Design review of a minibinder against RlpA

The target is the bacterial probable endolytic peptidoglycan transglycosylase RlpA: MKKHKKIALTTFFALLLGIIPYSKAHKYAYATRPAPREAKMGVASWYSKESPGIKRTTANNEIFDDTSLTCAMWGVPFHQKLRITNLQNGRSIVVRVNDRGPHKRLVRKGRVVDLTKRAFASLGATKKGLIPVKVEFL

The starting design is a 64-residue minibinder: QEERERRSQEMMRKFRELFESYLKIEEKEESDHDHHDHHHHHHDEEVVKQFRQLRKEFREMMRQ

Folding the sequences together gives this model.
Amino acid sequence: MKKHKKIALTTFFALLLGIIPYSKAHKYAYATRPAPREAKMGVASWYSKESPGIKRTTANNEIFDDTSLTCAMWGVPFHQKLRITNLQNGRSIVVRVNDRGPHKRLVRKGRVVDLTKRAFASLGATKKGLIPVKVEFL
Amino acid sequence: QEERERRSQEMMRKFRELFESYLKIEEKEESDHDHHDHHHHHHDEEVVKQFRQLRKEFREMMRQ
């Protein structure tokens, strides 16, 4: 890991180590780029093969497995790894995206990710089956 | 950098507090079989809207 070209990085979080004339291009590059690695916060739940619409295979054609550490999330490439942190107790796990996200109605209520039963339980599941989470892209 | 982390922690705390209100509303609905309280449903929508707004603000802050 470089020794913190932090000075050069301070201007483009992405930095670009001293290449673009920082003062001007920085603003435009920042404004036009999506923030693909920024953490998200929202509500997580779990789903099982008994949930409505759940098939034997996930959206990326894997066999659905309630005991795997995988998840369903919209707008995230399959195989992307995420760190999910339960904001109520601080526990976290790493899961891999292999399915499409929650039903549209649930997304409207703030649901961002559905976890397998095992992944959800590993986070110290609540009685309601919902937890507030931070989602970090790894 | 340190200030951003402080703001992030503060926003996560607010997130937890708002979520607890959301959970209490859901618990009440589950025990009420009739769902005859229409005003209750409007509260759910308001809490959800606030939840969404806070998520958006958090994302924007993290981009800075």

The site centres on two target strands, A39 to V43 and I131 to K134, with L87, K109 and K128 nearby. The binder lays two helices across it. The first presents M12, F15 and F19, while the second presents F51, R55 and F58. All structures and outcomes here are computed predictions that have not been checked by experiment. Each variant edits the current lead, the best binder so far.

The first variant, M12E, is a far better predicted binder than the starting design and becomes the current lead. The methionine lay against target M41, L87 and K134. Glutamate leaves M41, stays with the others and forms a salt bridge to K134. Elsewhere, binder Y22 gains a hydrogen bond to the backbone of target K109, while binder E30 and R63 lose their links to target K128 and E38, respectively. A polar side chain plausibly suits this spot beside a lysine better than a hydrophobic one.

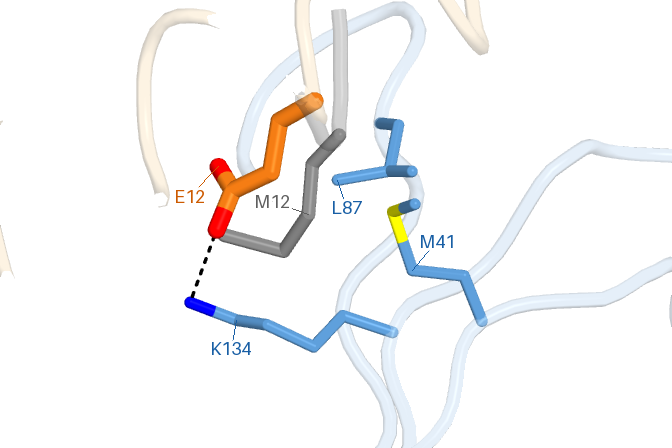
M12E, with the old binder overlaid on the new pose, showing the old side chain in gray, the new one in orange and target M41, L87 and K134 in blue. In every panel, a dashed line is a polar contact in that particular model; only those that persist from model to model count as bonds in the text.

With R55H, predicted affinity is far lower. Arginine runs along target M41, G42 and G110 and hydrogen bonds to the M41 backbone, whereas the histidine variant cannot be placed reliably on the target. A short side chain ending in a rigid ring probably cannot follow this surface as a longer, flexible one does.

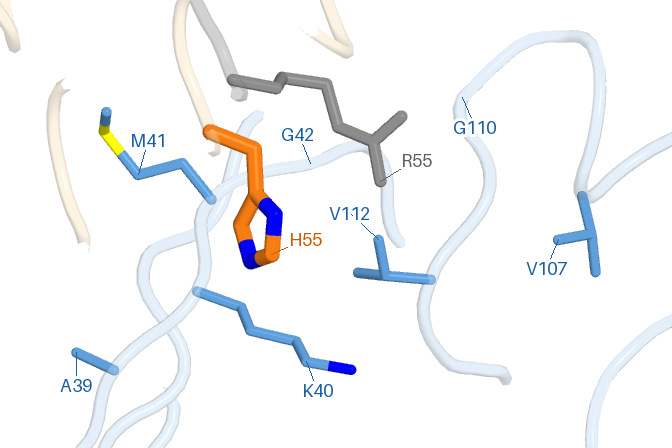
R55H among target A39, K40, M41, G42, V107, G110 and V112.

Pairing R16V with F58Y gives a better predicted binder, and both edits pass into the current lead. Valine touches target L87, as arginine did. Tyrosine keeps the ring against target A39, K40 and M41 but no longer meets K134. Binder Y22 also leaves target V43, and binder E29 loses a salt bridge to target K109. A small hydrophobic residue may suit L87, but the contacts do not clearly explain the gain, and neither edit can be credited alone.

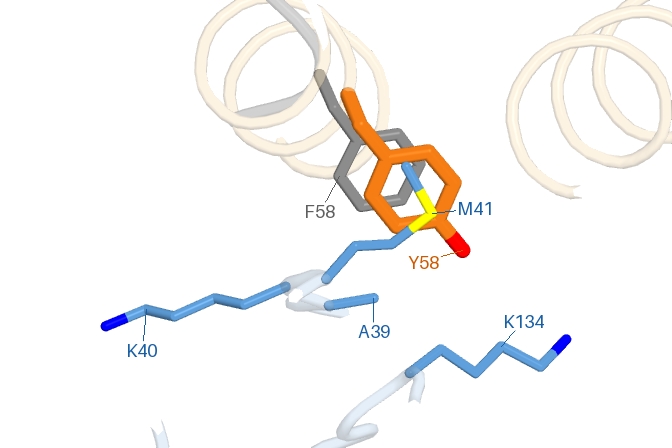
F58Y beside target A39, K40, M41 and K134.

S21Q and D37S together leave predicted affinity about the same, and neither is kept. Position 21 is in the binder's first helix and position 37 in a loop. Neither has a lasting contact with the target before or after.

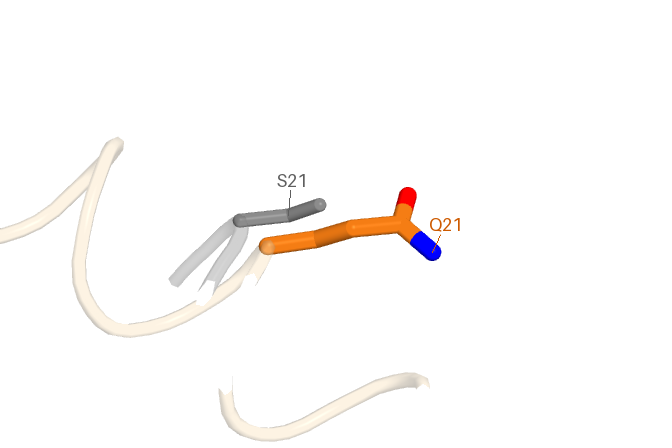
S21Q, with no target residue near enough to draw.

The variant with F15D and L23V is a far poorer predicted binder, with no dependable placement on the target. Binder F15 rests on target M41, G42, L87 and P132, while binder L23 only grazes target L130. Putting a charged aspartate into the largely nonpolar patch under F15 is the likelier cause, although the edits are not tested separately.

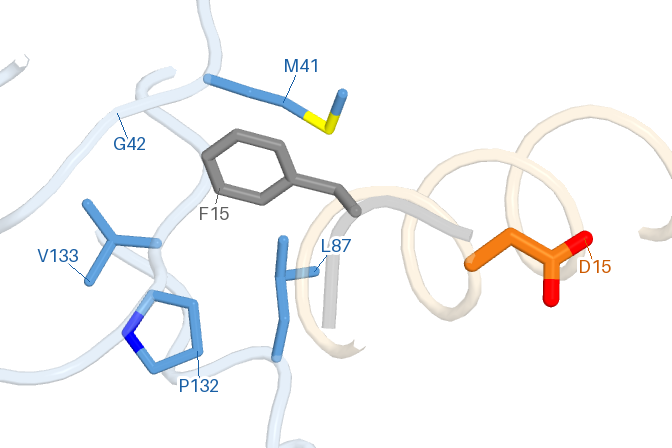
F15D, overlaid on the earlier design's pose, with target M41, G42, L87, P132 and V133.

Combining E12Q with Y58F makes little difference to predicted affinity, so the current lead stands. Glutamine contacts target M41, L87 and K134, as glutamate does in the current lead, but forms no salt bridge. Phenylalanine keeps the ring's contacts and regains target K134. Unless the edits offset each other, this suggests that polarity and reach matter more than charge at position 12.

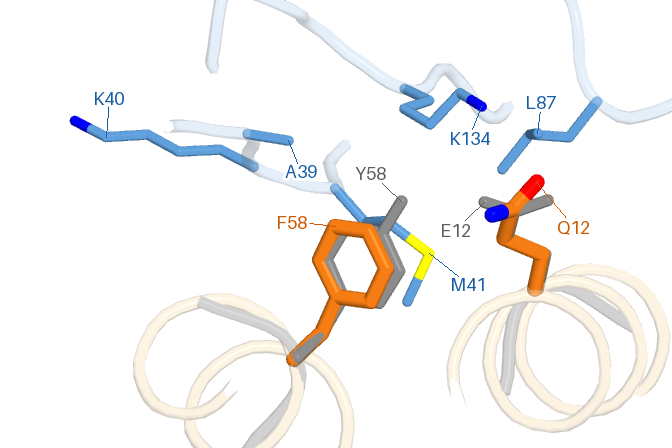
E12Q and Y58F with target A39, K40, M41, L87 and K134.

When L54G accompanies Y58F, predicted affinity is far lower. Position 54 only brushes target M41 with either residue, and phenylalanine makes the same contacts as in the preceding variant, so the contacts do not explain the loss. Suspicion falls on glycine, which may destabilize the second helix or remove packing between the binder's helices.

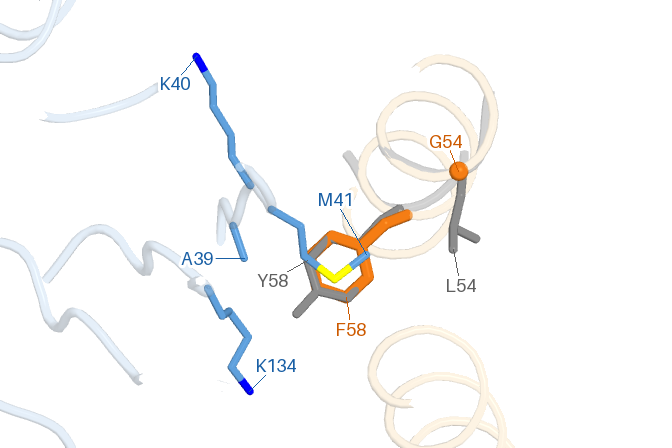
L54G and Y58F near target A39, K40, M41 and K134.

E27K yields a comparable predicted binder and is not carried forward. It replaces a salt bridge to target K128 with two positive charges close together. That would normally be unfavorable, so this pairing probably contributes little, perhaps because the flexible side chains can turn toward water.

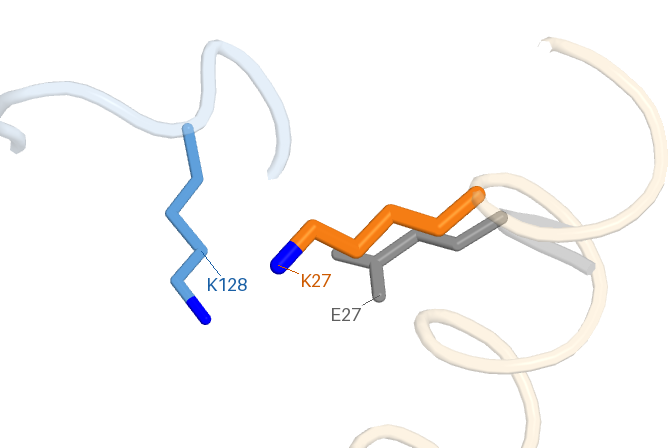
E27K next to target K128.

F19V with R55S makes a far poorer predicted binder, for which no trustworthy bound arrangement emerges. In the current lead, F19 covers target V43, L130, I131 and P132, and R55 lies along target M41, G42 and G110. Both replacements are much smaller and probably leave each helix short of contact, but the loss cannot be divided between them.

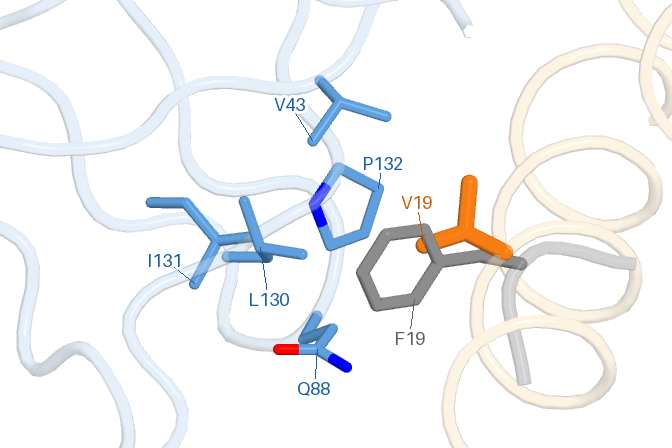
F19V with target V43, Q88, L130, I131 and P132.

For E12D plus L23E, predicted affinity is far lower. Aspartate retains the salt bridge to target K134 and the contact with L87, but no longer packs against M41 or K134. Position 23 goes from skimming target L130 to lying against K128. The binder shifts, bringing its V48 onto target K109, while its R55 loses target G42, G110 and the hydrogen bond to M41. Either the shorter reach at 12 or the new charge at 23 could be responsible, and keeping the salt bridge does not prevent the loss.

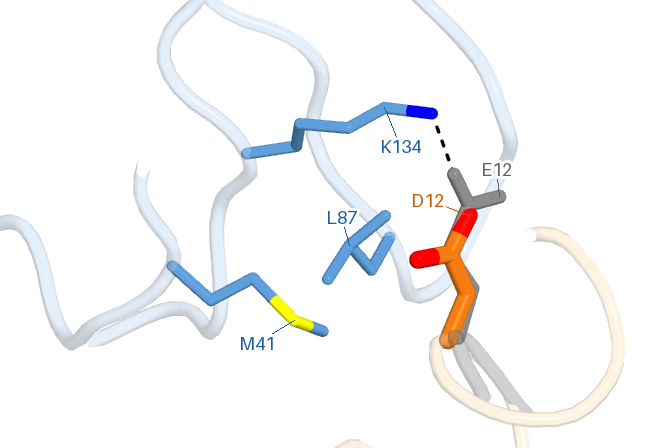
E12D beside target M41, L87 and K134.

Y58A and R59Q together produce a far poorer predicted binder. Where tyrosine spanned target A39, K40 and M41, alanine scarcely reaches M41. Glutamine at 59 preserves arginine's contact with target K40. The binder moves, and its R55 loses target G42 and the hydrogen bond to M41. Removal of the ring is the more plausible cause, since its broad face may help seat the second helix.

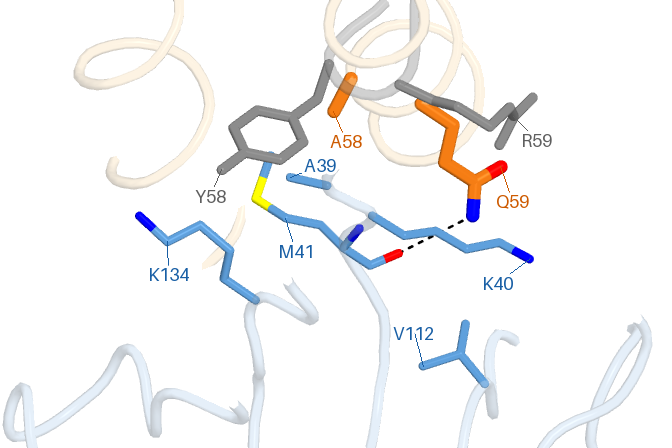
Y58A and R59Q with target A39, K40, M41, V112 and K134.

With F19Y, predicted affinity is essentially unchanged, and the current lead keeps phenylalanine. The ring still sits on target V43, I131 and P132, while packing against L130 gives way to a hydrogen bond with that residue's backbone. The site appears to accommodate a hydroxyl without any net benefit.

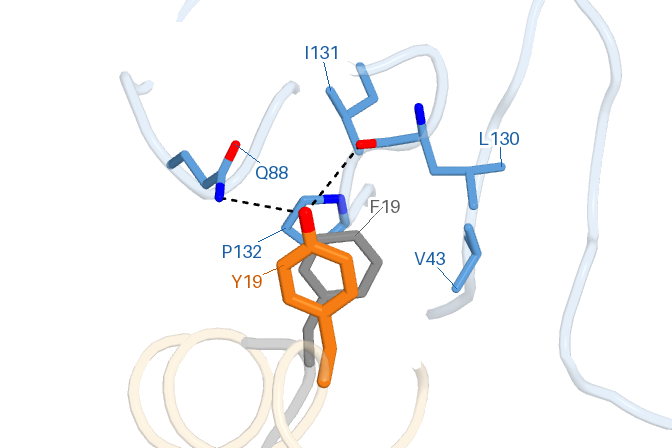
F19Y among target V43, Q88, L130, I131 and P132.

The pair R4K and Y58M lowers predicted affinity sharply. Position 4 has no stable target contact with either side chain. Methionine at 58 holds target M41 but gives up A39 and K40. As the binder shifts, its V48 meets target K109, its R55 leaves target G42 and G110, and its R59 leaves target K40. The likely reading is that position 58 needs a flat aromatic face as well as hydrophobicity.

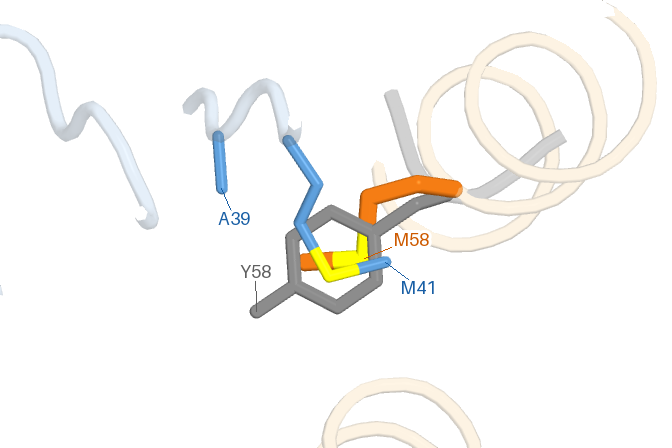
Y58M with target A39 and M41, the old binder overlaid on the new pose.

E27D is about as good a predicted binder as the current lead and is not adopted. The shorter acid still forms the salt bridge to target K128. Together with the lysine result, this suggests that position 27 is insensitive to both length and charge.

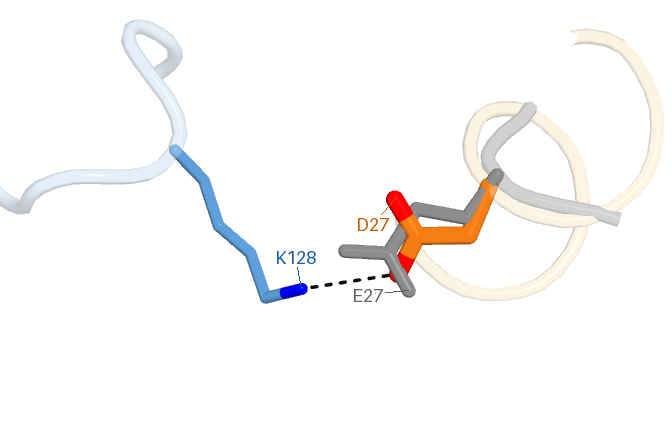
E27D with target K128, the old binder overlaid on the new pose.

With E27M and R55M, predicted affinity holds roughly level, and the current lead stays. Position 27 loses contact with target K128. Methionine at 55 cannot make arginine's hydrogen bond, yet it still lies along target M41, G42 and G110, and binder L54 settles against M41. Covering this surface therefore seems more important at 55 than the charge or the hydrogen bond.

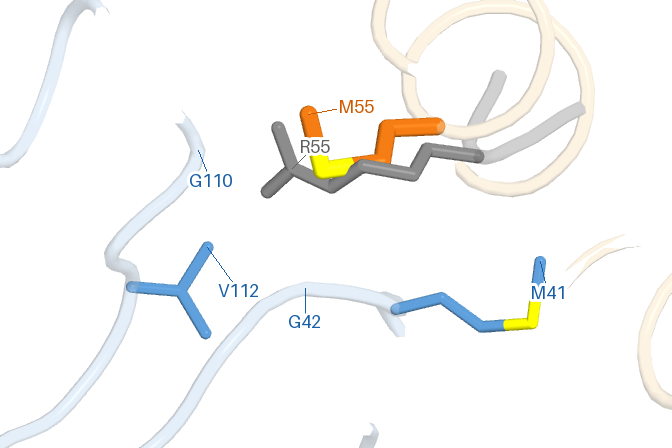
R55M beside target M41, G42, G110 and V112.

Q1M with R59G gives a similar predicted binder, and neither edit is retained. The binder's first residue makes no sustained target contact in either form. Glycine at 59 gives up target K40 and only grazes A39, while binder R63 picks up target E38. Arginine's contact with K40 looks dispensable.

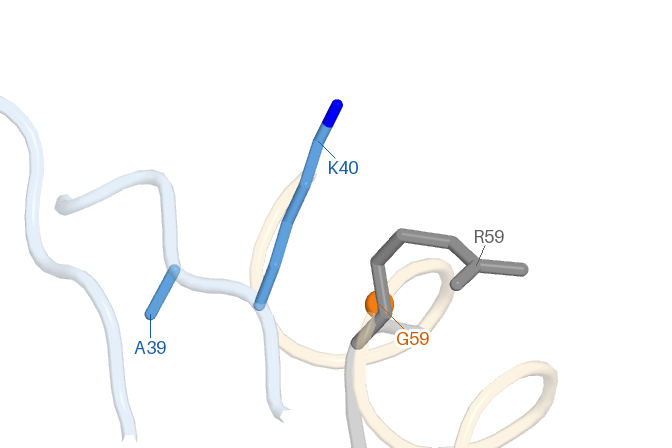
R59G near target A39 and K40.

For E26M combined with R59A, predicted affinity is higher, and this variant becomes the current lead. Binder E26 had packed against target K109 and formed a salt bridge with it, whereas methionine makes no lasting contact. Alanine at 59 trades packing on target K40 for a light touch on A39 and K40. These reduced contacts do not account for the gain. Both new residues favor helices and might stabilize the binder, but neither is tested alone.

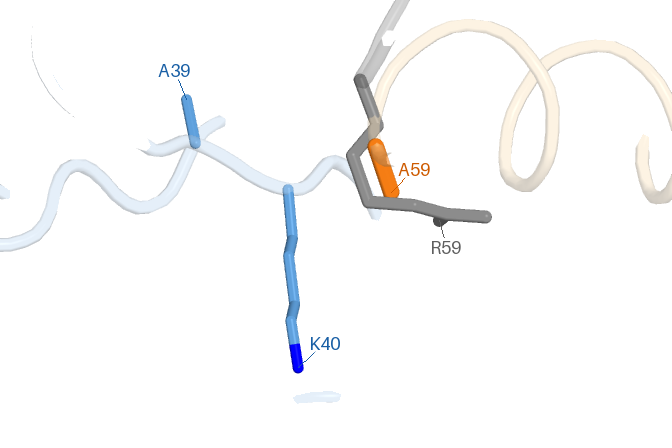
R59A near target A39 and K40.

S31A with R55Q leaves predicted affinity much as it was, so neither is taken up. Position 31 has no regular contact with the target either way. Glutamine at 55 keeps the packing on target M41, G42 and G110 and hydrogen bonds to the backbones of both M41 and G110. Binder Y22 gains target V43, and binder E27 and E29 gain salt bridges to target K128 and K109, respectively. A flexible, fairly long side chain again appears sufficient at 55, and the added contacts bring no evident advantage.

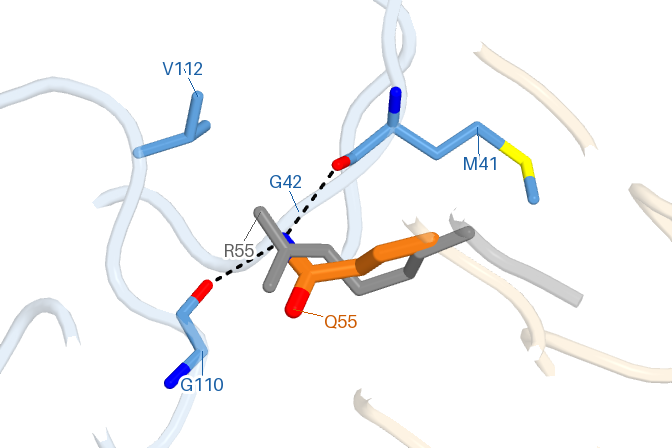
R55Q beside target M41, G42, G110 and V112.

The best design overall carries M12E, R16V, E26M, F58Y and R59A. It is a far better predicted binder than the start, and its interface is modelled with confidence.

Its sequence is: QEERERRSQEMERKFVELFESYLKIMEKEESDHDHHDHHHHHHDEEVVKQFRQLRKEYAEMMRQ

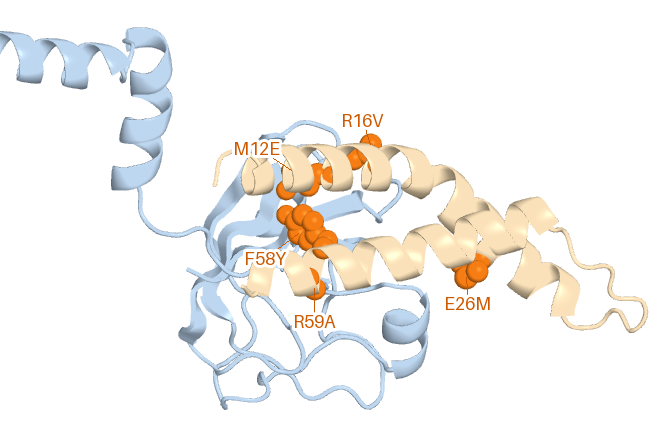
The final complex, with the target in pale blue, the binder in pale orange and the side chains that differ from the start as orange spheres.

Against this target, the predictions favor aromatic rings spread over the two strands. Binder F15 sits on target M41, G42 and P132, binder F19 on target V43 and L130 to P132, and binder Y58 on target A39 to M41. Phenylalanine or tyrosine serves at 19 and 58. Binder F51, Y22 and M62 also touch the site, but their importance is untested.

Beside these rings, the predictions favor glutamate at binder position 12, next to target K134, which is the only gain traced to a single edit. Glutamine appears acceptable there too. Position 55 calls for a flexible side chain long enough to lie along target M41, G42 and G110, such as arginine, methionine or glutamine. Valine at 16, methionine at 26 and alanine at 59 are worth keeping, though each arrived with another edit. Salt bridges to target K109 and K128 seem to offer little.

The clearest thing to avoid is histidine at binder position 55. On the less direct evidence of paired edits, the predictions also disfavor removing the ring at 15, 19 or 58, placing glycine at 54 or serine at 55, and combining aspartate at 12 with glutamate at 23.